Designing an antibody against a carrier domain from Acidithiobacillus ferrivorans

A serine sits at the start of a helix, right after an aspartate, in the motif where carrier domains typically attach their phosphopantetheine arm. Here it belongs to our target, a carrier domain-containing protein from Acidithiobacillus ferrivorans, and it lies in a patch that mixes acidic and hydrophobic side chains. The binder is an antibody Fv. All structures and effects are computed rather than measured, and come from comparing predicted interfaces.

Target sequence: MSIPEDLRTTVLTSVANFLGGNPAAIKPESNLEEDLQLDSTDIVDIFVDLEKKLKISLTGVKFADLKTVNGLIEAVAARMPELLA

Starting design: VH: QVQLVQSGAEVKETGESLNISCKVSGNSSTYQFVSWVRQMPGNGLEWMGRILLEDGDTNYRPSFQGHVTISADKSTSTAYLQWRSLKASDTAMYYCARGRRRVPVPPTRGPPFDIWGQGTMVTVSS VL: EIVMTQSPLTLPVTPGAPASISCRSSQSLFEYLDLSFLDWYLQKPGQSPQLLIYLSIERASGVPDRFSGSGSGTDFTLKISRVEAEDVGVYYCMQRSSGYDFGQGTRLEIK

Folding the sequences together gives this model.
């Protein structure tokens, strides 16, 4: 199942809001810590925000698997009900 | 580049009031929580309470509720710890510590203390 | 209020040797993204505390990789793979799952 573009946009917007920047400047391959300087506290905050916006549970996501923006998008997509069906 | 600078040491007598301060200097685009942490002589660390600088919202350890007042002046980015009437048992080192978040947090799951002030020694004689 | 119990309270270590400090909470700590809301702090002699480990496993900026955190639920461990002289001080665990509660501290000493 391909990841919907509106889901990608939602995740990118959430990341950009935490950075105070433009979502269009964030590349899918961007490293969350090295390129975007987001630590694990920042990533927890982003996930809490996404849980609220998308009304999903991100329980079971492992922080060790979250290295890039695409990793974050994929983790969210794996918890979306319509993508699980 | 964020720094917490505390007011100087205090020598007081029981029954006196006291107000000590913690100035947060440097720029931050995040929500800043300032906690007060007590360290009695020869003892460990004890969280007393915290304040969110942006709106003045406070949360206290129940044992300190009503015994101290935590406040802030947003225009100067300064937090305060205040006593109306000091006791000899208030003799301790008092640290302020900053936690930051990019979003407001529920009071029950605050941020870690990533930056600490230098400490304010308060000595209360009877 | 969550009671945090550290052991040992005093840990004499030969330089270069490993060290391990245990922290146990009176109830399970909140976990999110496989991270427990448990931090470790070091207070070197005469200094303010400093953050070492946050969210049970994450090293704070500038902390050497000889420091590591682990654990979940009620049992947490801080390990130092090779103790150096600058590691002397008191180590505190702190839960932030519900309020903030410090352990009583573990004094690391060079023998």
């Amino acid at each position: 199942m391909s990841i919907p573009e509106d889901l990608r946009t939602t995740v990118l917007t959430s990341v950009a809001n935490f950075l105070g920047g433009n979502p269009a400047a964030i590349k899918p391959e961007s490293n969350l810590e090295e390129d975007l300087q987001l630590d694990s506290t920042d990533i927890v905050d982003i996930f809490v925000d996404l849980e609220k916006k998308l009304k999903i549970s991100l329980t079971g996501v492992k922080f060790a698997d979250l290295k890039t923006v695409n990793g974050l998008i994929e983790a969210v997509a794996a918890r979306m009900p319509e993508l699980l069906a | 580049q964020v720094q917490l600078v505390q007011s100087g040491a205090e020598v007081k007598e029981t029954g006196e009031s006291l107000n000590i301060s913690c100035k947060v200097s440097g720029n931050s685009s995040t929500y800043q929580f300032v906690s007060w942490v007590r360290q009695m002589p020869g003892n460990g660390l004890e969280w007393m309470g915290r304040i969110l600088l942006e709106d003045g919202d406070t949360n206290y350890r129940p044992s300190f509720q009503g015994h101290v007042t935590i406040s802030a002046d947003k225009s100067t980015s300064t937090a305060y710890l205040q006593w109306r009437s000091l006791k000899a048992s208030d003799t301790a080192m008092y640290y302020c510590a900053r936690g930051r978040r990019r979003v407001p947090v529920p009071p029950t799951r605050g941020p870690p203390f990533d930056i600490w002030g230098q400490g304010t020694m308060v000595t209360v004689s009877s | 209020e969550i009671v945090m119990t550290q052991s040992p309270l005093t840990l004499p270590v030969t330089p270069g040797a490993p060290a391990s400090i245990s922290c146990r909470s009176s109830q399970s700590l909140f976990e999110y993204l496989d991270l427990s809301f448990l931090d470790w702090y070091l207070q070197k002699p005469g200094q303010s505390p400093q953050l070492l480990i946050y969210l049970s496993i994450e090293r704070a900026s500038g902390v050497p990789d000889r420091f590591s955190g682990s654990g979940s639920g009620t049992d947490f461990t801080l390990k130092i793979s090779r103790v150096e002289a600058e590691d002397v001080g008191v180590y505190y665990c702190m839960q932030r799952s519900s309020g903030y509660d410090f352990g009583q501290g573990t004094r690391l000493e060079i023998k």

Numbering runs sequentially along each chain, without an antibody numbering scheme. At the start, the heavy-chain CDR-H3 loop faces the target's Phe18, Asp39, Asp42 and Asp45. The light-chain CDR-L1 loop lies over the target's Val44, Phe47 and Phe63, while CDR-L2 meets the serine, Ser40. Each candidate makes one edit to the incumbent, the best design so far, and is compared with it.

1. Changing light-chain aspartate 34 to leucine, in CDR-L1, is predicted to impair binding. The aspartate packs against the target's Lys62 and forms a salt bridge with it. Leucine offers that lysine no charge or polar partner, which may be the problem, but the candidate cannot be placed reliably enough to tell. The aspartate stays.

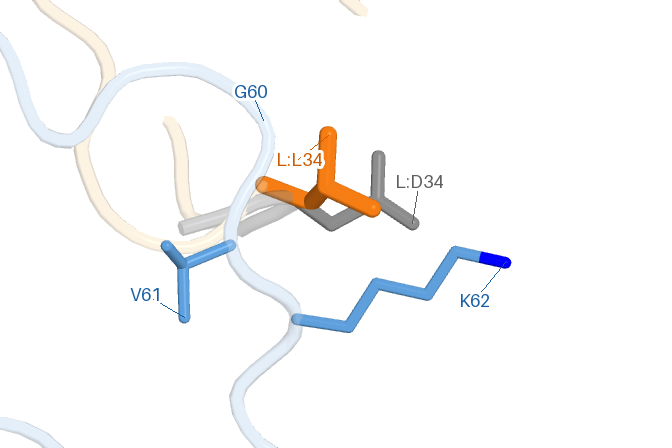
Light-chain aspartate 34 to leucine near target Val61 and Lys62, with the old side chain gray, the new one orange and the target's residues blue. Only one of the repeated predictions is pictured each time, with dashes for its possible hydrogen bonds; the discussion ignores those that don't recur across predictions.

2. Next door, light-chain leucine 33 to valine ranks worse. Leu33 rests on the target's Val44, Phe47 and Val61, and its backbone hydrogen-bonds to that of target Phe63. The valine version has no dependable pose. Valine is hydrophobic too, but it is shorter and branches close to the backbone, so it probably cannot reach as far into this patch.

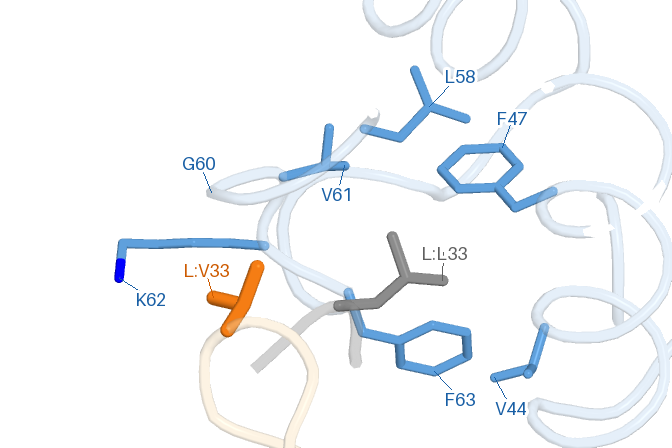
Light-chain leucine 33 to valine, laid onto the earlier pose, with target Val44, Phe47, Val61 and Phe63.

3. In CDR-H3, heavy-chain arginine 100 to isoleucine is expected to hurt. The arginine makes a salt bridge with the target's Asp39, whereas the isoleucine candidate settles into no clear binding mode. A hydrocarbon side chain is likely a poor replacement for a positive charge facing a carboxylate.

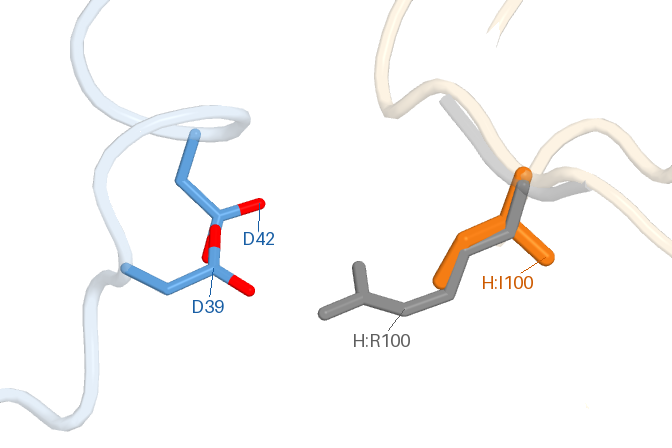
Heavy-chain arginine 100 to isoleucine, laid onto the earlier pose, with target Asp39 and Asp42.

4. With light-chain leucine 35 to proline, in CDR-L1, the modelled interaction gets weaker. Leu35 lies against the target's Phe63, and the placement of the proline variant is uncertain. Proline restricts the backbone and lacks an amide hydrogen, so it may distort the loop as well as shorten the side chain. The starting design remains the incumbent.

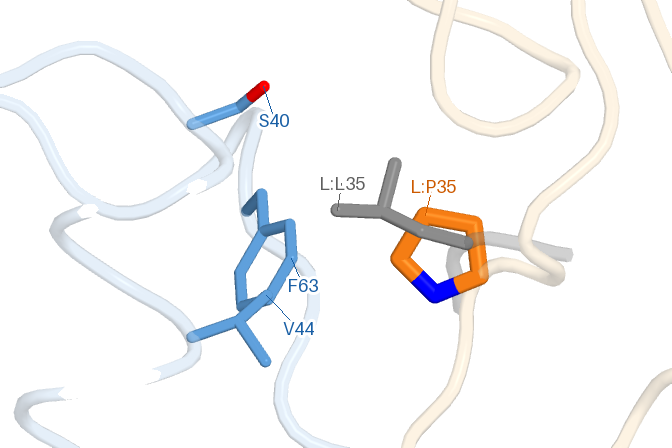
Light-chain leucine 35 to proline, with target Ser40, Val44 and Phe63.

5. Heavy-chain arginine 109 to tyrosine, in CDR-H3, ranks better and becomes the incumbent. The arginine has no consistent partner on the target, while the tyrosine hydrogen-bonds to target Asp45. Elsewhere, light-chain Tyr54 comes to rest on target Ser40, and light-chain Asp34 loses its salt bridge to target Lys62. The gain could come from the new hydrogen bond or from removing an unpaired charge in an arginine-rich loop.

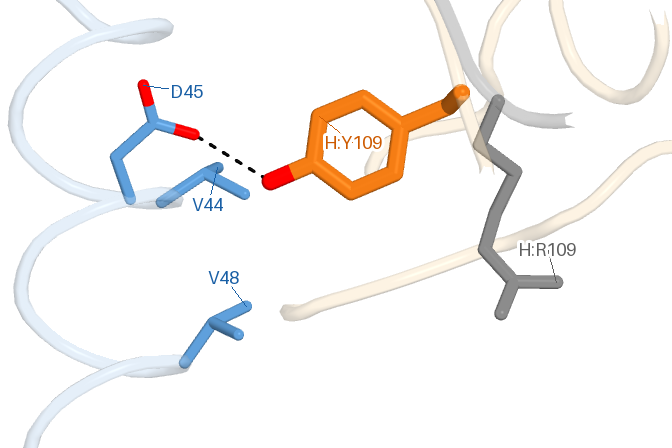
Heavy-chain arginine 109 to tyrosine, with target Val44, Asp45 and Val48.

6. Further along CDR-H3, heavy-chain proline 112 to aspartate ranks far worse and is dropped. The proline only grazes the target's Thr41, yet the edited antibody has no trustworthy pose. So light a contact cannot explain the loss. Proline may hold the loop in shape, and a negative charge may also be unwelcome near this acidic surface.

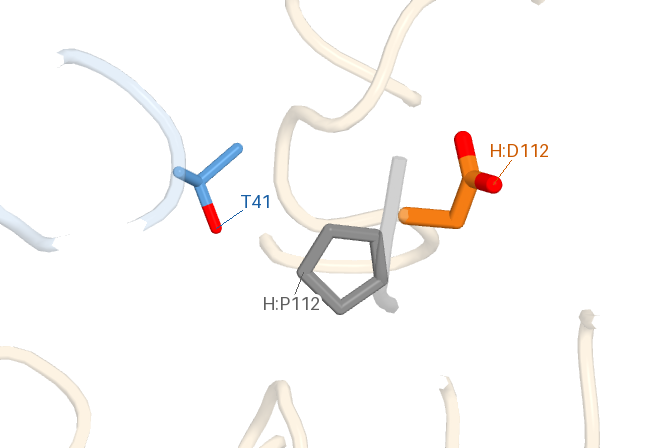
Heavy-chain proline 112 to aspartate, beside target Thr41.

7. Light-chain tyrosine 32 to arginine, in CDR-L1, is predicted to improve binding, and the edit is kept. The tyrosine covers the target's Val44, Phe47, Val48 and Glu51 and hydrogen-bonds to the glutamate. Arginine lies along target Glu51 and Thr59 and turns that hydrogen bond into a salt bridge, a plausible source of the gain. Light-chain Phe30 and Phe37 now pack on target Val48 and Val44, respectively, and the bridge from light-chain Asp34 to target Lys62 returns. Light-chain Tyr54 eases off target Ser40, and light-chain Glu58 moves away from the like-charged target Glu33.

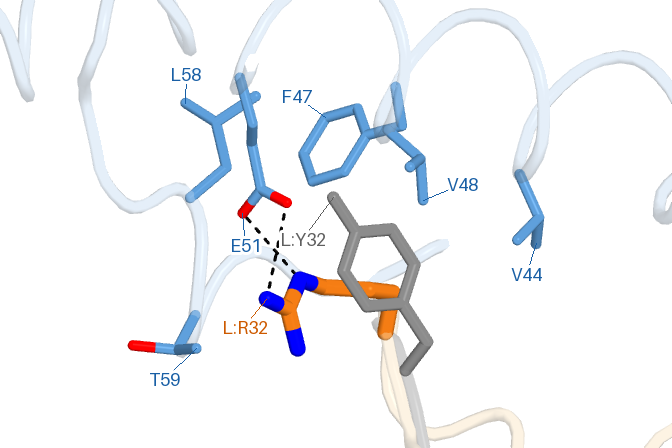
Light-chain tyrosine 32 to arginine, with target Val44, Phe47, Val48, Glu51 and Thr59.

8. In the framework, light-chain tyrosine 54 to leucine is expected to help, giving a new incumbent. The tyrosine just brushes the target's Thr41, and the leucine is in similarly faint contact with target Ser40 and Thr41. Light-chain Glu58 actually loses its hydrogen bond to that serine. These contacts leave the improvement unexplained.

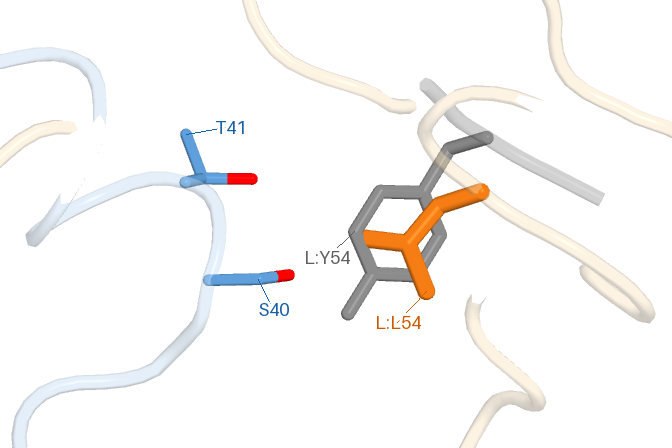
Light-chain tyrosine 54 to leucine, with target Ser40 and Thr41.

9. The modelled interaction gets weaker when light-chain arginine 32 is changed to leucine. In the incumbent, the arginine packs on the target's Phe47 and Glu51 and pairs with the glutamate's charge. Leucine touches only target Val44. Hydrophobic contact alone seems a poor trade for the salt bridge, and the arginine stays.

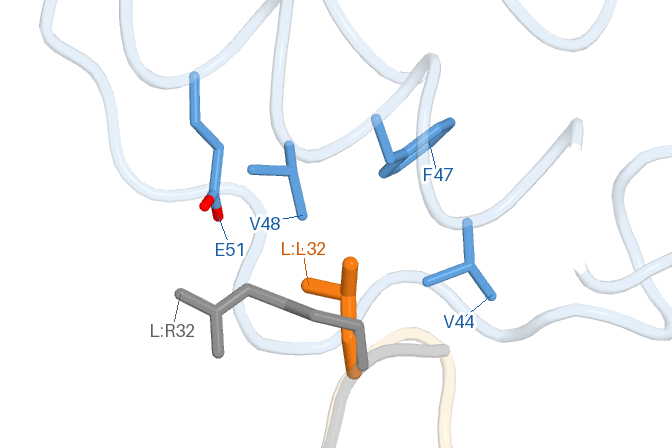
Light-chain arginine 32 to leucine, with target Val44, Phe47, Val48 and Glu51.

10. Heavy-chain tyrosine 109 to alanine ranks about the same, so the incumbent holds. The tyrosine's hydrogen bond to target Asp45 and its packing on target Val48 both disappear, and alanine makes no lasting contact. Nearby residues may compensate: heavy-chain Pro107 settles on target Phe18 and Asp45, and heavy-chain Arg101 on target Thr41. Since alanine does about as well, the gain in candidate 5 may owe more to losing arginine than to adding tyrosine.

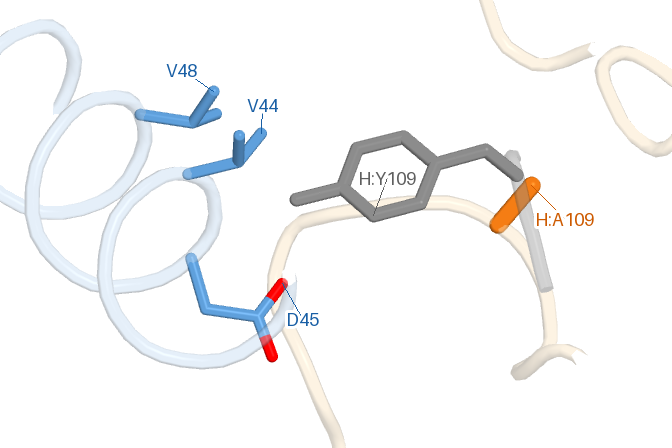
Heavy-chain tyrosine 109 to alanine, with target Val44, Asp45 and Val48.

11. Predicted binding is essentially unchanged by heavy-chain valine 103 to leucine, in CDR-H3. Both side chains pack on the target's Phe18, and the longer leucine also reaches target Asn17. Either aliphatic residue appears to cover the ring adequately, with no evident benefit from the added reach. Valine is retained.

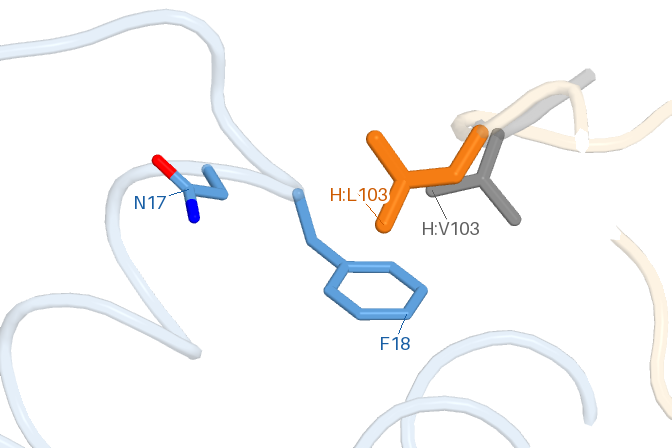
Heavy-chain valine 103 to leucine, with target Asn17 and Phe18.

12. Reverting light-chain arginine 32 to tyrosine ranks worse. Tyrosine spreads over the target's Val44, Phe47, Val48 and Glu51, hydrogen-bonding to the glutamate and to the backbone of Phe47 and Val48. Light-chain Arg96 also gains a hydrogen bond to target Thr41. But the salt bridge is gone, heavy-chain Tyr109 leaves target Val48, and light-chain Leu33 no longer packs on target Lys62 and Leu66. The charge pair and the neighbours' fit appear to outweigh the ring's wider footprint, so arginine remains.

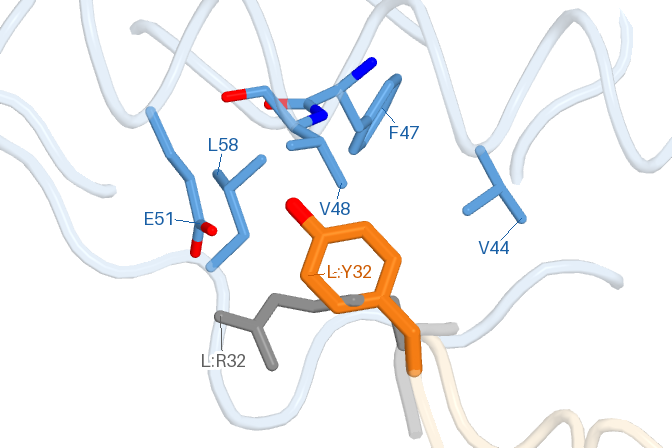
Light-chain arginine 32 to tyrosine, with target Val44, Phe47, Val48 and Glu51.

13. Light-chain leucine 35 to arginine leaves the modelled interaction about as strong as before and is not adopted. Arginine packs on the target's Phe63 as leucine does, presumably using its long aliphatic stem. Light-chain Glu58 trades packing on target Ser40 for a hydrogen bond, while light-chain Leu33 loses its contact with target Lys62 and its backbone bond to target Phe63. Tolerance of such a different residue suggests that proline's trouble here lies in its constrained ring.

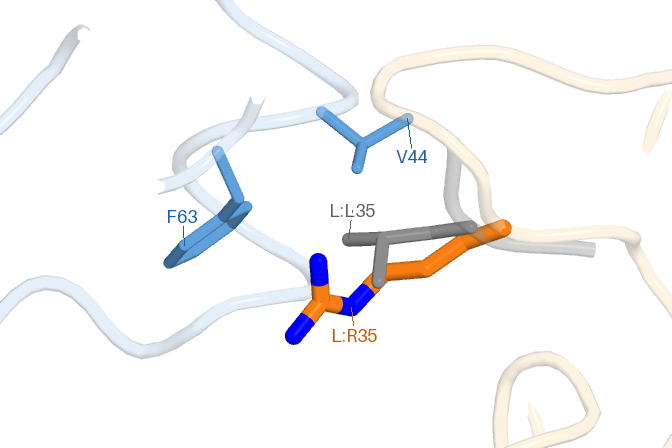
Light-chain leucine 35 to arginine, with target Val44 and Phe63.

14. Changing light-chain phenylalanine 30 to leucine, in CDR-L1, is predicted to improve binding, and this candidate takes over as the incumbent. The phenylalanine packs on the target's Val48, whereas leucine has no regular contact with the target. Light-chain Arg32 moves onto that valine, giving up its packing on target Glu51 but keeping the salt bridge. The smaller residue may help by making room for the arginine.

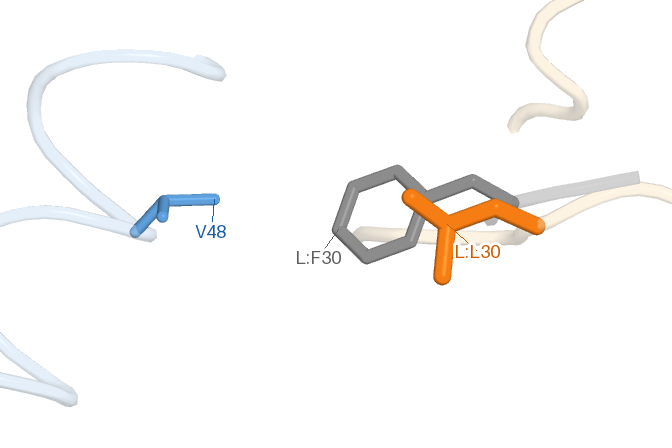
Light-chain phenylalanine 30 to leucine, beside target Val48.

15. Light-chain leucine 33 to arginine is expected to hurt badly. Leu33 is now nestled among the target's Val44, Phe47, Val61, Lys62, Phe63 and Leu66. Arginine only skims target Thr59, and the antibody shifts position. Heavy-chain Arg102 loses target Gln37 and Asp42, which heavy-chain Arg100 and Arg101 respectively pick up, and heavy-chain Tyr109 leaves target Val48. Burying a charge in this hydrophobic pocket is probably too costly. Taken with the valine result, this suggests that both size and nonpolar character matter, and leucine stays.

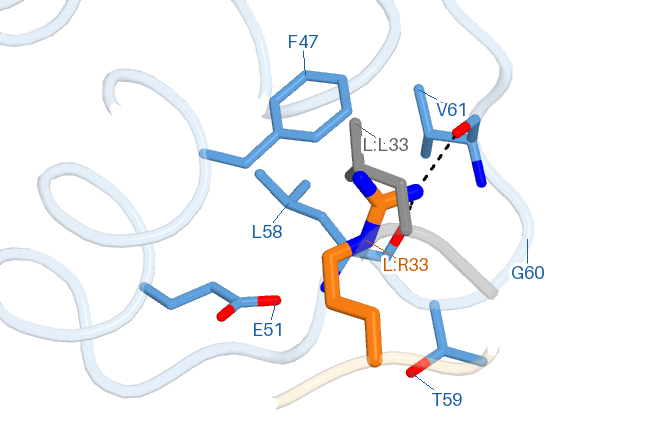
Light-chain leucine 33 to arginine, with the old binder laid onto the new pose, near target Phe47, Glu51, Thr59 and Val61.

16. In CDR-H3, heavy-chain arginine 102 to lysine ranks worse despite preserving the charge. Arginine packs on the target's Phe18, Leu38 and Asp42, forms a salt bridge with the aspartate and hydrogen-bonds to the backbone of target Gln37. Lysine keeps only the interactions with Asp42. The broad, flat guanidinium group seems to serve several partners in a way that lysine's small amino group cannot, and arginine is kept.

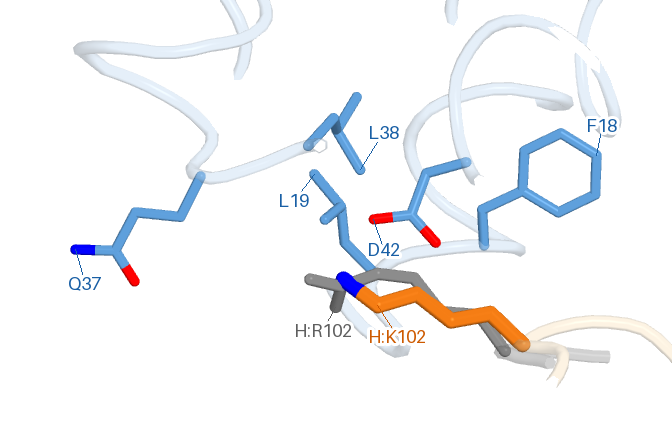
Heavy-chain arginine 102 to lysine, with target Phe18, Gln37, Leu38 and Asp42.

17. Heavy-chain arginine 100 to asparagine is predicted to impair binding. The incumbent's arginine bridges the target's Asp39 and Asp42, while the short, neutral asparagine holds on to nothing in the target. A new contact between light-chain Leu33 and target Ile43 does not make up the difference. With isoleucine and asparagine both ranking below arginine, this position appears to need reach and positive charge.

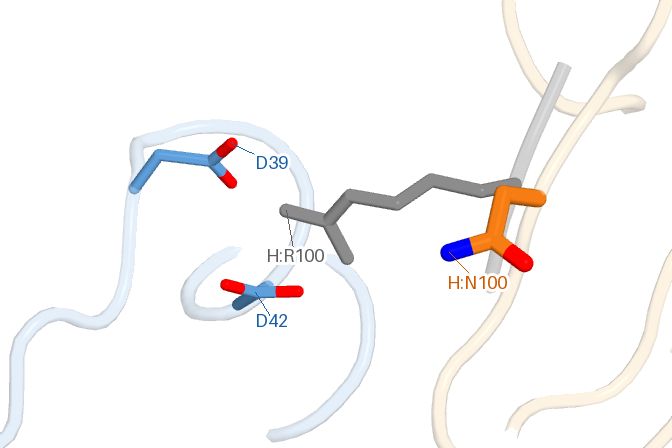
Heavy-chain arginine 100 to asparagine, with target Asp39 and Asp42.

The best design overall is candidate 14. It carries heavy-chain arginine 109 to tyrosine, together with light-chain tyrosine 32 to arginine, tyrosine 54 to leucine and phenylalanine 30 to leucine. It ranks far better than the start, and its interface is predicted with confidence.

Final design: VH: QVQLVQSGAEVKETGESLNISCKVSGNSSTYQFVSWVRQMPGNGLEWMGRILLEDGDTNYRPSFQGHVTISADKSTSTAYLQWRSLKASDTAMYYCARGRRRVPVPPTYGPPFDIWGQGTMVTVSS VL: EIVMTQSPLTLPVTPGAPASISCRSSQSLLERLDLSFLDWYLQKPGQSPQLLILLSIERASGVPDRFSGSGSGTDFTLKISRVEAEDVGVYYCMQRSSGYDFGQGTRLEIK

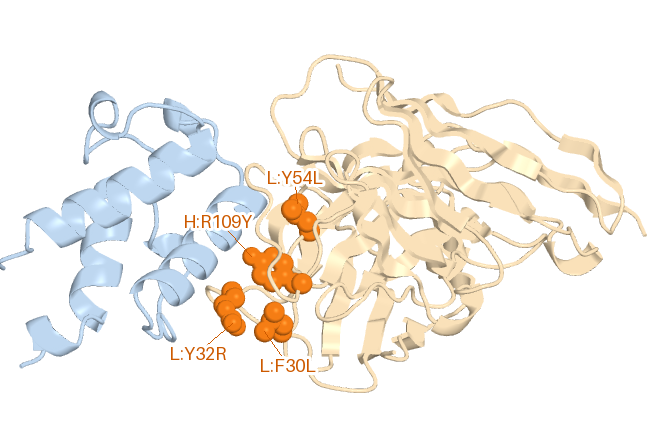
The whole final complex, with the target pale blue, the binder pale orange and the side chains that differ from the start as orange spheres.

For this target, the predictions favor a hydrophobic anchor backed by well-placed arginines. The anchor is leucine at light-chain 33, in the pocket around the target's Val44, Phe47, Val61 and Phe63. Arginine is preferred at light-chain 32 for target Glu51, at heavy-chain 100 for target Asp39 and Asp42, and at heavy-chain 102 for target Asp42 and its surroundings. Heavy-chain Arg101 pairs with target Asp45, though it is never edited. Aspartate beats leucine at light-chain 34, beside target Lys62, even though their salt bridge comes and goes.

The periphery is more forgiving. Heavy-chain 103 takes valine or leucine, heavy-chain 109 tyrosine or alanine, and light-chain 35 leucine or arginine, while leucine outranks the original aromatics at light-chain 30 and 54. The predictions argue against shortening or charging the anchor, neutralizing the paired arginines at light-chain 32 and heavy-chain 100, or using lysine at heavy-chain 102. They also disfavor proline at light-chain 35 and aspartate in place of heavy-chain Pro112. Acidic as this surface is, positive charge seems to pay only where it has a partner.